# Designing a minibinder for a Rhodococcus DUF11 protein

Our target is a DUF11 domain-containing protein from Rhodococcus sp. WMMA185.

Target sequence: MVATGLTTSVGAGVAGAETCPQSANATKSAALNKIYSYDRRVTAKQVAAGTEVTYETIVSTNRGVPYLHSVTEYPPEGFGPPVEATVTRRVGVSGLETDPFQAQPQNPGYKVAGSWSINDAHPVTVRMTYLVPEDIPVGTEVTSGGIKTSGTLNIGNDLTDALNVCFTVRGANPGEVVTGSLEDGGLGSSDGQLSSTDSVSDILGDTLTRFFENLS

Starting binder: SLEQLIDLIQYFLMNGKQEEVRRLIMKEARKVFGKSKDPKITKEYLKAINSLIDDLFRDFEKNKDDPEKVRKIIYYFLSEVTDVVKEFLALQ

Modelled complex:
Amino acid sequence: MVATGLTTSVGAGVAGAETCPQSANATKSAALNKIYSYDRRVTAKQVAAGTEVTYETIVSTNRGVPYLHSVTEYPPEGFGPPVEATVTRRVGVSGLETDPFQAQPQNPGYKVAGSWSINDAHPVTVRMTYLVPEDIPVGTEVTSGGIKTSGTLNIGNDLTDALNVCFTVRGANPGEVVTGSLEDGGLGSSDGQLSSTDSVSDILGDTLTRFFENLS
Amino acid sequence: SLEQLIDLIQYFLMNGKQEEVRRLIMKEARKVFGKSKDPKITKEYLKAINSLIDDLFRDFEKNKDDPEKVRKIIYYFLSEVTDVVKEFLALQ
């Protein structure tokens, strides 16, 4: 297999396609000179079969305030669902907070969803952790699939053929134990919709007009 | 005043008038973003405001039994709208 999933970054570097790249980057231009970056890595270059491996995806912007609505990640073939998924993102007026999220199967892939603002100081980071299958031989190069994003201001991107990152299976170290973790997370709500009120709507409309005019 | 706007939005949400809130906000958003000469930019910014409105409605439904938290959610929403509008105006 030729080196696949390697997405060239715009940064300078010594040339050469790796067959098992630990990290990859993609960029996307958007309106008003925005540039979005999608950075992915496997957090360890070598991982023992039967132990945990974590994939980290960082979505960022140089300017503007897009909202990221979802990240779908495609683990290596044969991997089960993640044992843990977390999202680090801006919460309210606070800085970045890390919380567990439920990874929803997409057949294929696993999605975390929400509504997460991104600005030049506050990226979103998704981490998904998997158990490496026990039957993969030492020395095997294990390559992930890519990702898919959705959101506002063109932050959504189909990178399923890019951002493929790789680790090599190593022998287990003495004392290593297989650990799993269970996390519950999620956001749920339901909506109702009903009728209008004309005179109060005029007051709201006028108040909104003044609000927006004060922003100009 | 900002407090009046928060009161009005809260009143509409508590009375199940989410789509009227959306309509009125989008009317104002169209006036602002329609100033762009590129309709693709206008469309992208309108979609951003709609997304923020969706977030407001979701957060409201999760917290509607706590009026103080609802007011904070509405305040945050207005700050998000402010950020998007100021971005558009600054980057033109």

Every structure and effect here comes from comparing computed predictions, and nothing has been measured.

## 1. Tyr11Phe, Phe12Val, Tyr45Glu

We begin with Tyr11Phe and Phe12Val in the binder's first helix and Tyr45Glu in its third. Predicted binding is essentially unchanged. Neither design settles convincingly on the target, so we learn little about these side chains, and the starting binder remains the parent sequence.

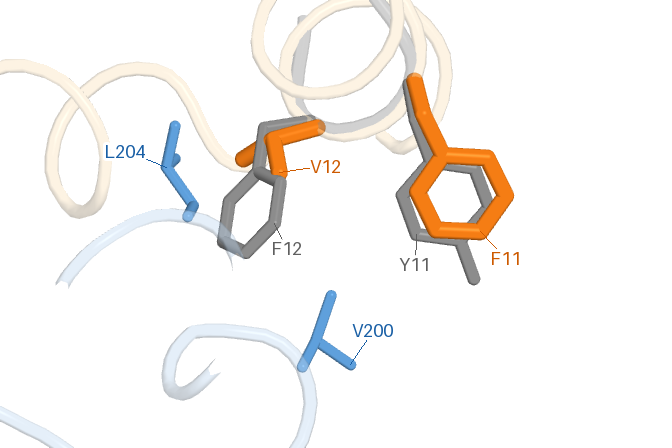
Phe12Val and Tyr11Phe near target Val200 and Leu204, with the old binder overlaid on the new pose (old side chains gray, new ones orange, target residues blue). Dashes in these pictures mark polar contacts in a single prediction; only those that persist from model to model count as bonds in the text.

## 2. Lys47Ser, Ala48Met, Glu80Gln

Next come Lys47Ser and Ala48Met in helix 3, with Glu80Gln in helix 4. Predicted binding is greatly improved, and this mutant becomes the parent sequence.

Now we have an interface to look at. Met48 lies against target Tyr67, Thr152 and Leu153, while Ser47 only grazes target Thr152, and Gln80 brushes target Val65 and Asn119. Methionine's long, flexible side chain plausibly fills space that alanine cannot reach, though we can't separate the three contributions.

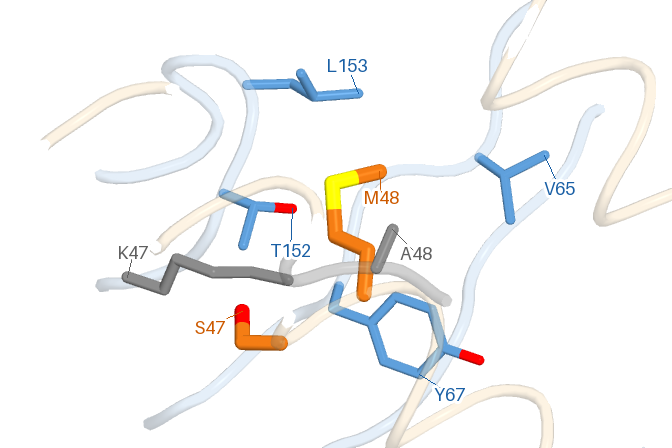
Ala48Met and Lys47Ser, with target Val65, Tyr67, Thr152 and Leu153.

## 3. Glu44Asn, Val85Tyr

Take Glu44Asn in helix 3 and Val85Tyr in helix 4. The pair ranks far worse, with no reliable placement on the target. In the parent sequence, Glu44 rests on target Thr152 and hydrogen-bonds to the Leu153 backbone, while Val85 meets target Phe212 and Leu215. Asparagine may be too short, or tyrosine too bulky.

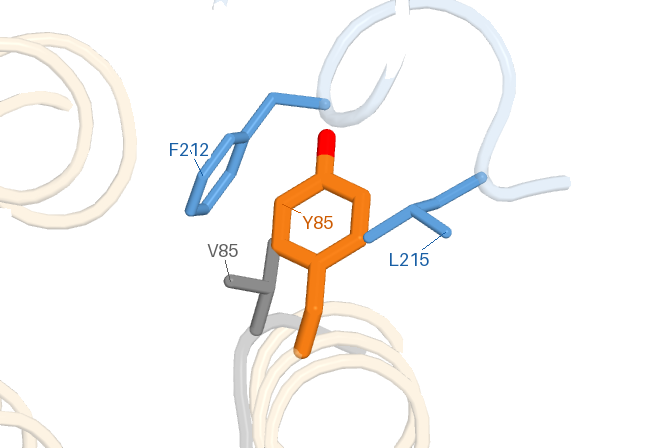
Val85Tyr beside target Phe212 and Leu215.

## 4. Glu19Asp, Glu44Asp, Ser51Asn

This mutant combines Glu19Asp in helix 2 with Glu44Asp and Ser51Asn in helix 3, and the calculation disfavors it.

The local contacts don't tell us why. Asp44 keeps the backbone hydrogen bond to target Leu153, Asn51 keeps serine's partners and adds target His69, and Asp19 merely skims the target. But farther along helix 3, the binder's Asp55 and Arg58 lose their salt bridges to target Arg89 and Glu97, respectively, which may be the cost.

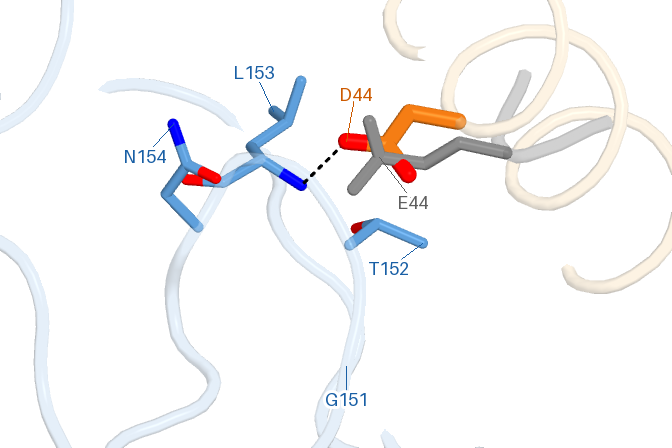
Glu44Asp next to target Gly151, Thr152, Leu153 and Asn154.

## 5. Glu44Arg, Leu52Ala, Arg58Glu

With Glu44Arg, Leu52Ala and Arg58Glu, all in helix 3, predicted binding is sharply reduced. Arg44 gives up glutamate's hold on target Thr152 and Leu153, and Ala52 scarcely reaches Tyr67, which leucine covered. Glu58 loses target Val91 and the salt bridge to Glu97, as you might expect when a base becomes an acid. Any of these could matter.

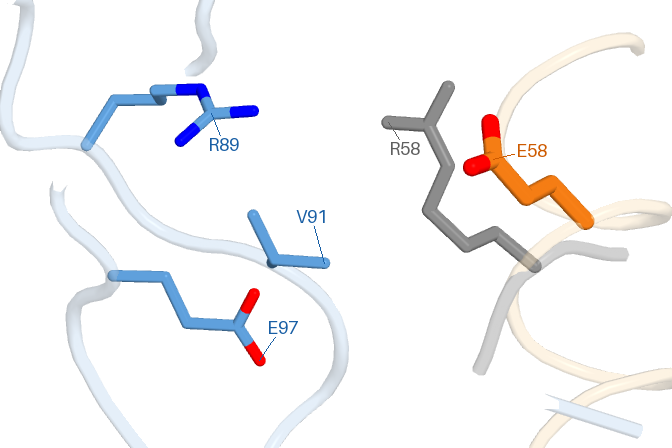
Arg58Glu with target Arg89, Val91 and Glu97.

## 6. Phe12Leu, Gly16Val, Leu78Val

Here we have Phe12Leu in helix 1, Gly16Val in the following loop and Leu78Val in helix 4. By the model, this mutant is much less likely to bind, and its position becomes uncertain. Phe12 had covered target Val200, Ser201 and Leu204, and Leu78 had met target Phe211. Smaller side chains may leave gaps against that helix, and valine may strain a loop that glycine allows to turn.

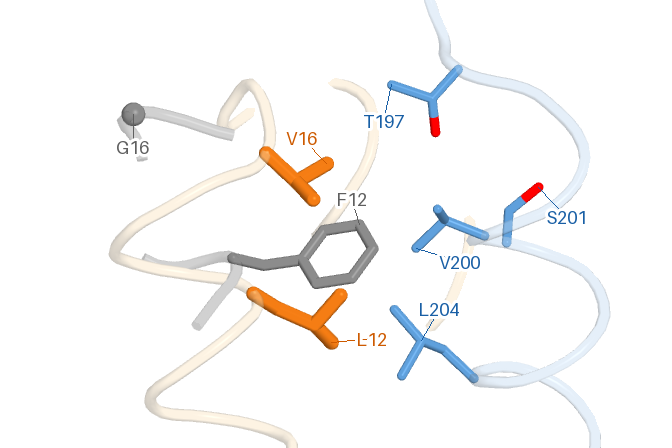
Phe12Leu and Gly16Val near target Thr197, Val200, Ser201 and Leu204.

## 7. Lys62Ser, Val85Thr

Lys62Ser in helix 3 and Val85Thr in helix 4 are together predicted to be strongly deleterious. No dependable complex emerges. Serine cannot replace lysine's salt bridge to target Glu97. Threonine is about valine's size, but brings a hydroxyl to the spot facing target Phe212 and Leu215, so either lost charge or added polarity could be responsible.

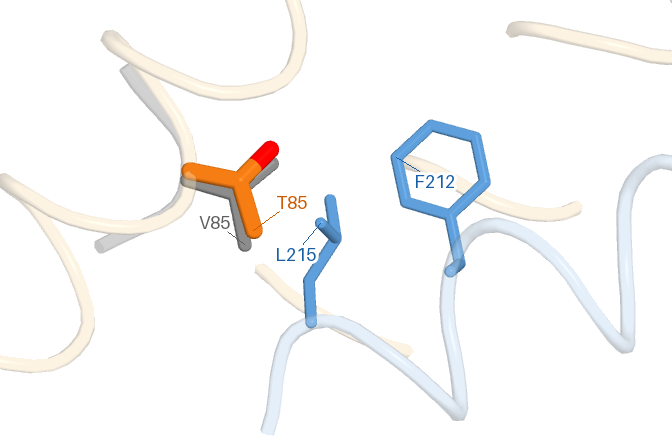
Val85Thr with target Phe212 and Leu215.

## 8. Glu19Phe, Met48Gln

What about Glu19Phe in helix 2 with Met48Gln in helix 3? It ranks far worse, and the model can no longer place the binder with confidence. Glu19 had no lasting target partner, whereas Met48 sat against target Tyr67, Thr152 and Leu153. That makes glutamine, similar in length but polar, the likelier culprit.

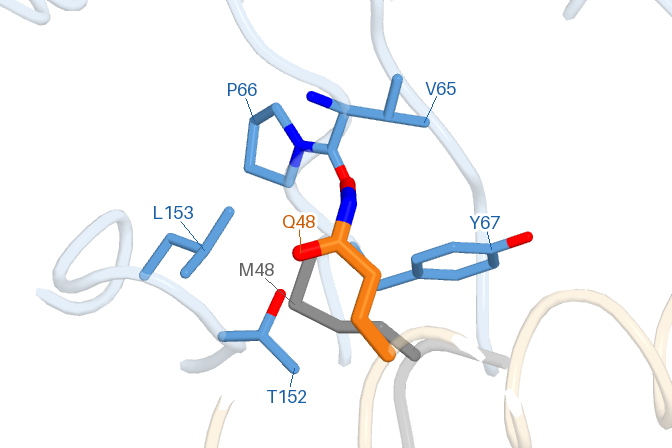
Met48Gln among target Val65, Pro66, Tyr67, Thr152 and Leu153.

## 9. Gln18His, Leu52Met, Tyr75Ala

Now consider Gln18His, Leu52Met and Tyr75Ala, in helices 2, 3 and 4. The calculation favors them, and we carry all three into the parent sequence.

Binder positions 18 and 75 have no consistent target contact before or after. Met52 stays on target Tyr67 and also reaches Val65, although leucine's backbone hydrogen bond to Tyr67 drops out in this model. Broader nonpolar contact is a plausible explanation.

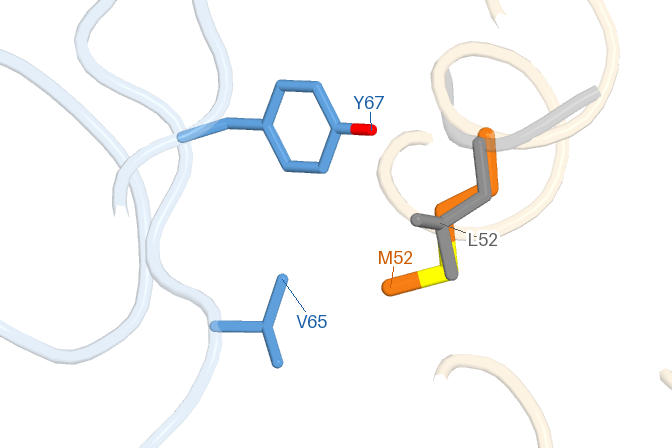
Leu52Met beside target Val65 and Tyr67.

## 10. Leu24Gln, Glu87Val

We pair Leu24Gln in helix 2 with Glu87Val in helix 4, and predicted binding is reduced. Gln24 keeps target Leu204, trading contact with Gly205 for a hydrogen bond to Ser201. Val87 keeps target Leu32 but loses Leu153 and the salt bridge to Lys34. That loss looks like the greater one, since nothing replaces it.

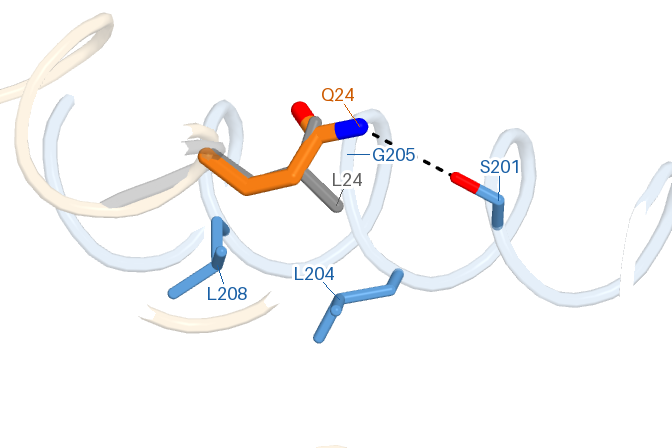
Leu24Gln with target Ser201, Leu204, Gly205 and Leu208.

## 11. Leu8Trp, Asp55Met, Tyr76Ser

This mutant carries Leu8Trp in helix 1, Asp55Met in helix 3 and Tyr76Ser in helix 4. It is strongly disfavored by the calculation.

Trp8 still lies along the target helix, exchanging Thr207 for Val200. Met55, however, loses aspartate's hydrogen bond to target Tyr67. Ser76 loses tyrosine's contacts with target Gly92 and Val93 and its hydrogen bond to Asn119. The binder's Glu44 also lets go, suggesting that this whole face loosens.

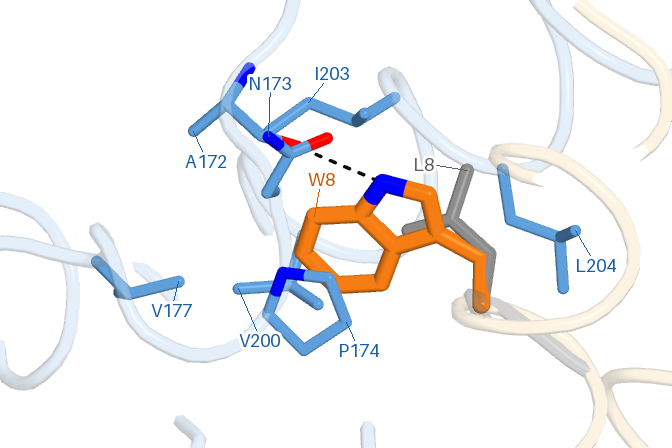
Leu8Trp near target Val200, Ile203 and Leu204, with the old binder overlaid on the new pose.

## 12. Gln10Ala, Glu19Asp, Lys72Ala

Gln10Ala, Glu19Asp and Lys72Ala, in helices 1, 2 and 4, are predicted to be neutral, so we keep the parent sequence. None of the original residues holds the target steadily, and afterward only Ala72 grazes target Val93. This also suggests that Asp19 was not the problem in mutant 4.

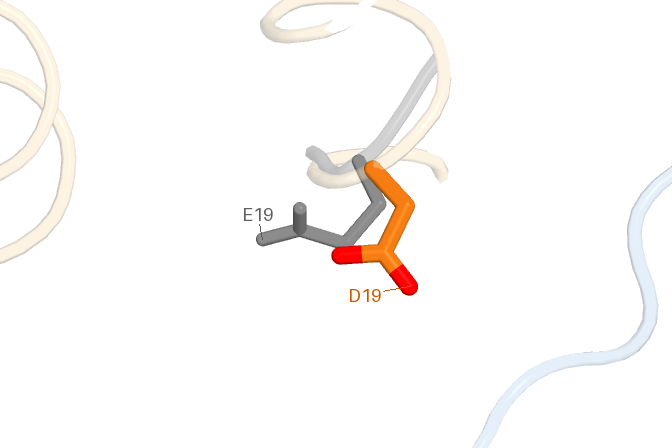
Glu19Asp, with no target residue near enough to draw.

## 13. Glu20Ser, Arg58Trp

Introduce Glu20Ser in helix 2 and Arg58Trp in helix 3, and predicted binding is greatly reduced. Ser20 loses the hydrogen bond to target Ser201. Arg58, despite sitting near the like-charged target Arg89, had formed salt bridges with Glu97 and Asp99. Tryptophan only brushes target Arg89 and Phe101. As with glutamate here, the missing positive charge probably matters.

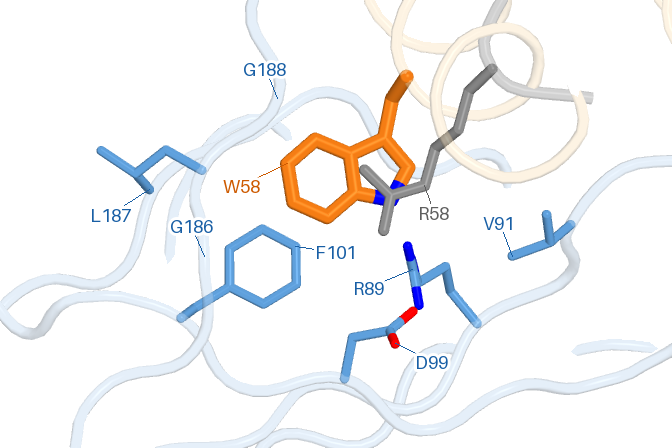
Arg58Trp near target Arg89, Val91, Asp99, Phe101 and Leu187.

## 14. Met48Arg, Lys62Glu

Met48Arg and Lys62Glu both fall in helix 3, and this mutant ranks far worse. Notice that Arg48 actually gains contacts, including hydrogen bonds to target Thr152 and the Val65 backbone. Those may not repay the cost of putting a charge on a largely nonpolar patch. Meanwhile, Glu62 loses the salt bridge to target Glu97, which it would tend to repel.

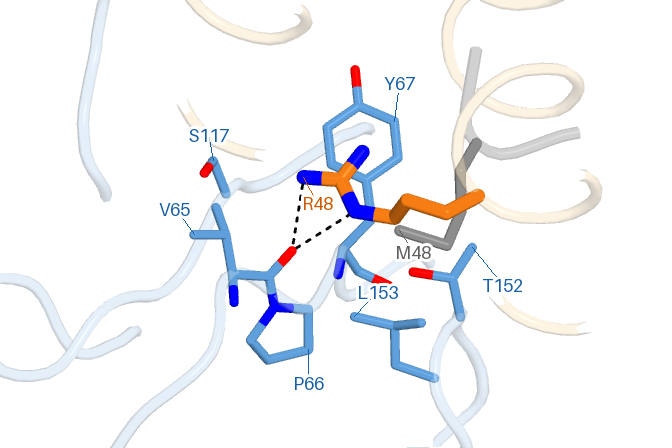
Met48Arg among target Val65, Pro66, Tyr67, Ser117, Thr152 and Leu153.

## 15. Gln4Phe, Asp83Ile

With Gln4Phe in helix 1 and Asp83Ile in helix 4, the binder is more likely to bind, by the model. This becomes our parent sequence.

Both original residues only skimmed the target. Now Phe4 rests on target Ile203 and Ile83 on target Val65, while the binder's Met48 regains contact with Tyr67. Each substitution gives a nonpolar target residue a nonpolar partner, so either or both may help.

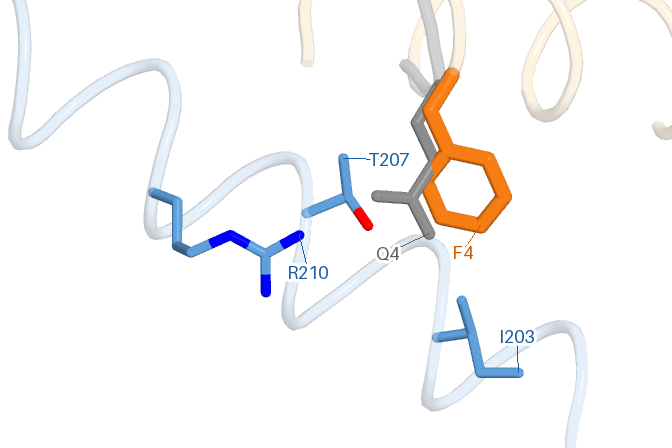
Gln4Phe beside target Ile203, Thr207 and Arg210.

## 16. Leu24Gln, Tyr45His, Glu61Tyr

We combine Leu24Gln in helix 2 with Tyr45His and Glu61Tyr in helix 3. Predicted binding is about unchanged, and the parent sequence stays.

Gln24 again hydrogen-bonds to target Ser201, His45 touches target Leu153 more lightly than tyrosine did, and binder position 61 remains unengaged. Glutamine seems tolerable here, which points toward Glu87Val as the liability in mutant 10, though the backgrounds differ.

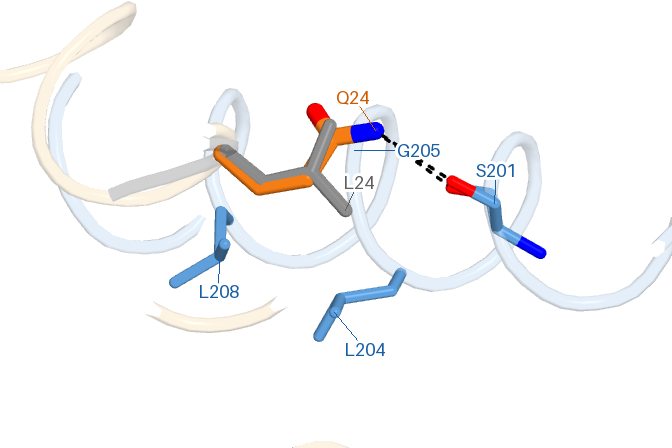
Leu24Gln alongside target Ser201, Leu204, Gly205 and Leu208.

## What the predictions favor

Our best design is mutant 15, which ranks far better than the start and has a confidently predicted interface. It carries Gln4Phe, Gln18His, Lys47Ser, Ala48Met, Leu52Met, Tyr75Ala, Glu80Gln and Asp83Ile.

Final binder: SLEFLIDLIQYFLMNGKHEEVRRLIMKEARKVFGKSKDPKITKEYLSMINSMIDDLFRDFEKNKDDPEKVRKIIAYFLSQVTIVVKEFLALQ

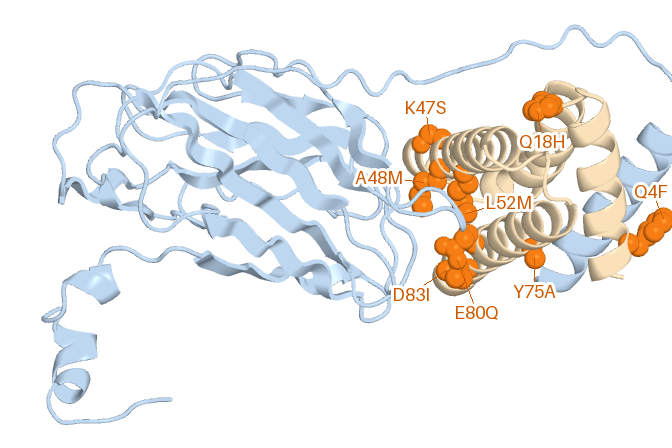
The final complex, with the target pale blue, the binder pale orange and side chains that differ from the start as orange spheres.

So what does this target want? Since the substitutions came in groups, these preferences are inferences. Along the target's helical stretch from Val200 to Leu215, the predictions favor nonpolar cover from the binder's Phe4, Leu5, Leu8, Phe12, Leu78 and compact Val85. On the patch formed by target Val65, Tyr67, Thr152 and Leu153, they favor Met48, Met52 and Ile83.

Around those patches, they favor matched polar partners. Keep the binder's Arg58 and Lys62 positive for target Glu97, with Arg58 also reaching Asp99. Keep Asp55 and Glu87 acidic for target Arg89 and Lys34, respectively. Preserve Glu44 against the target's Leu153 backbone, and Tyr76 over target Gly92 and Val93.

Binder positions 10, 61 and 72 appear forgiving. The predictions argue against polar side chains at 48, bulky or polar ones at 85, shrinking the nonpolar anchors, and removing or reversing the charges that pair with the target.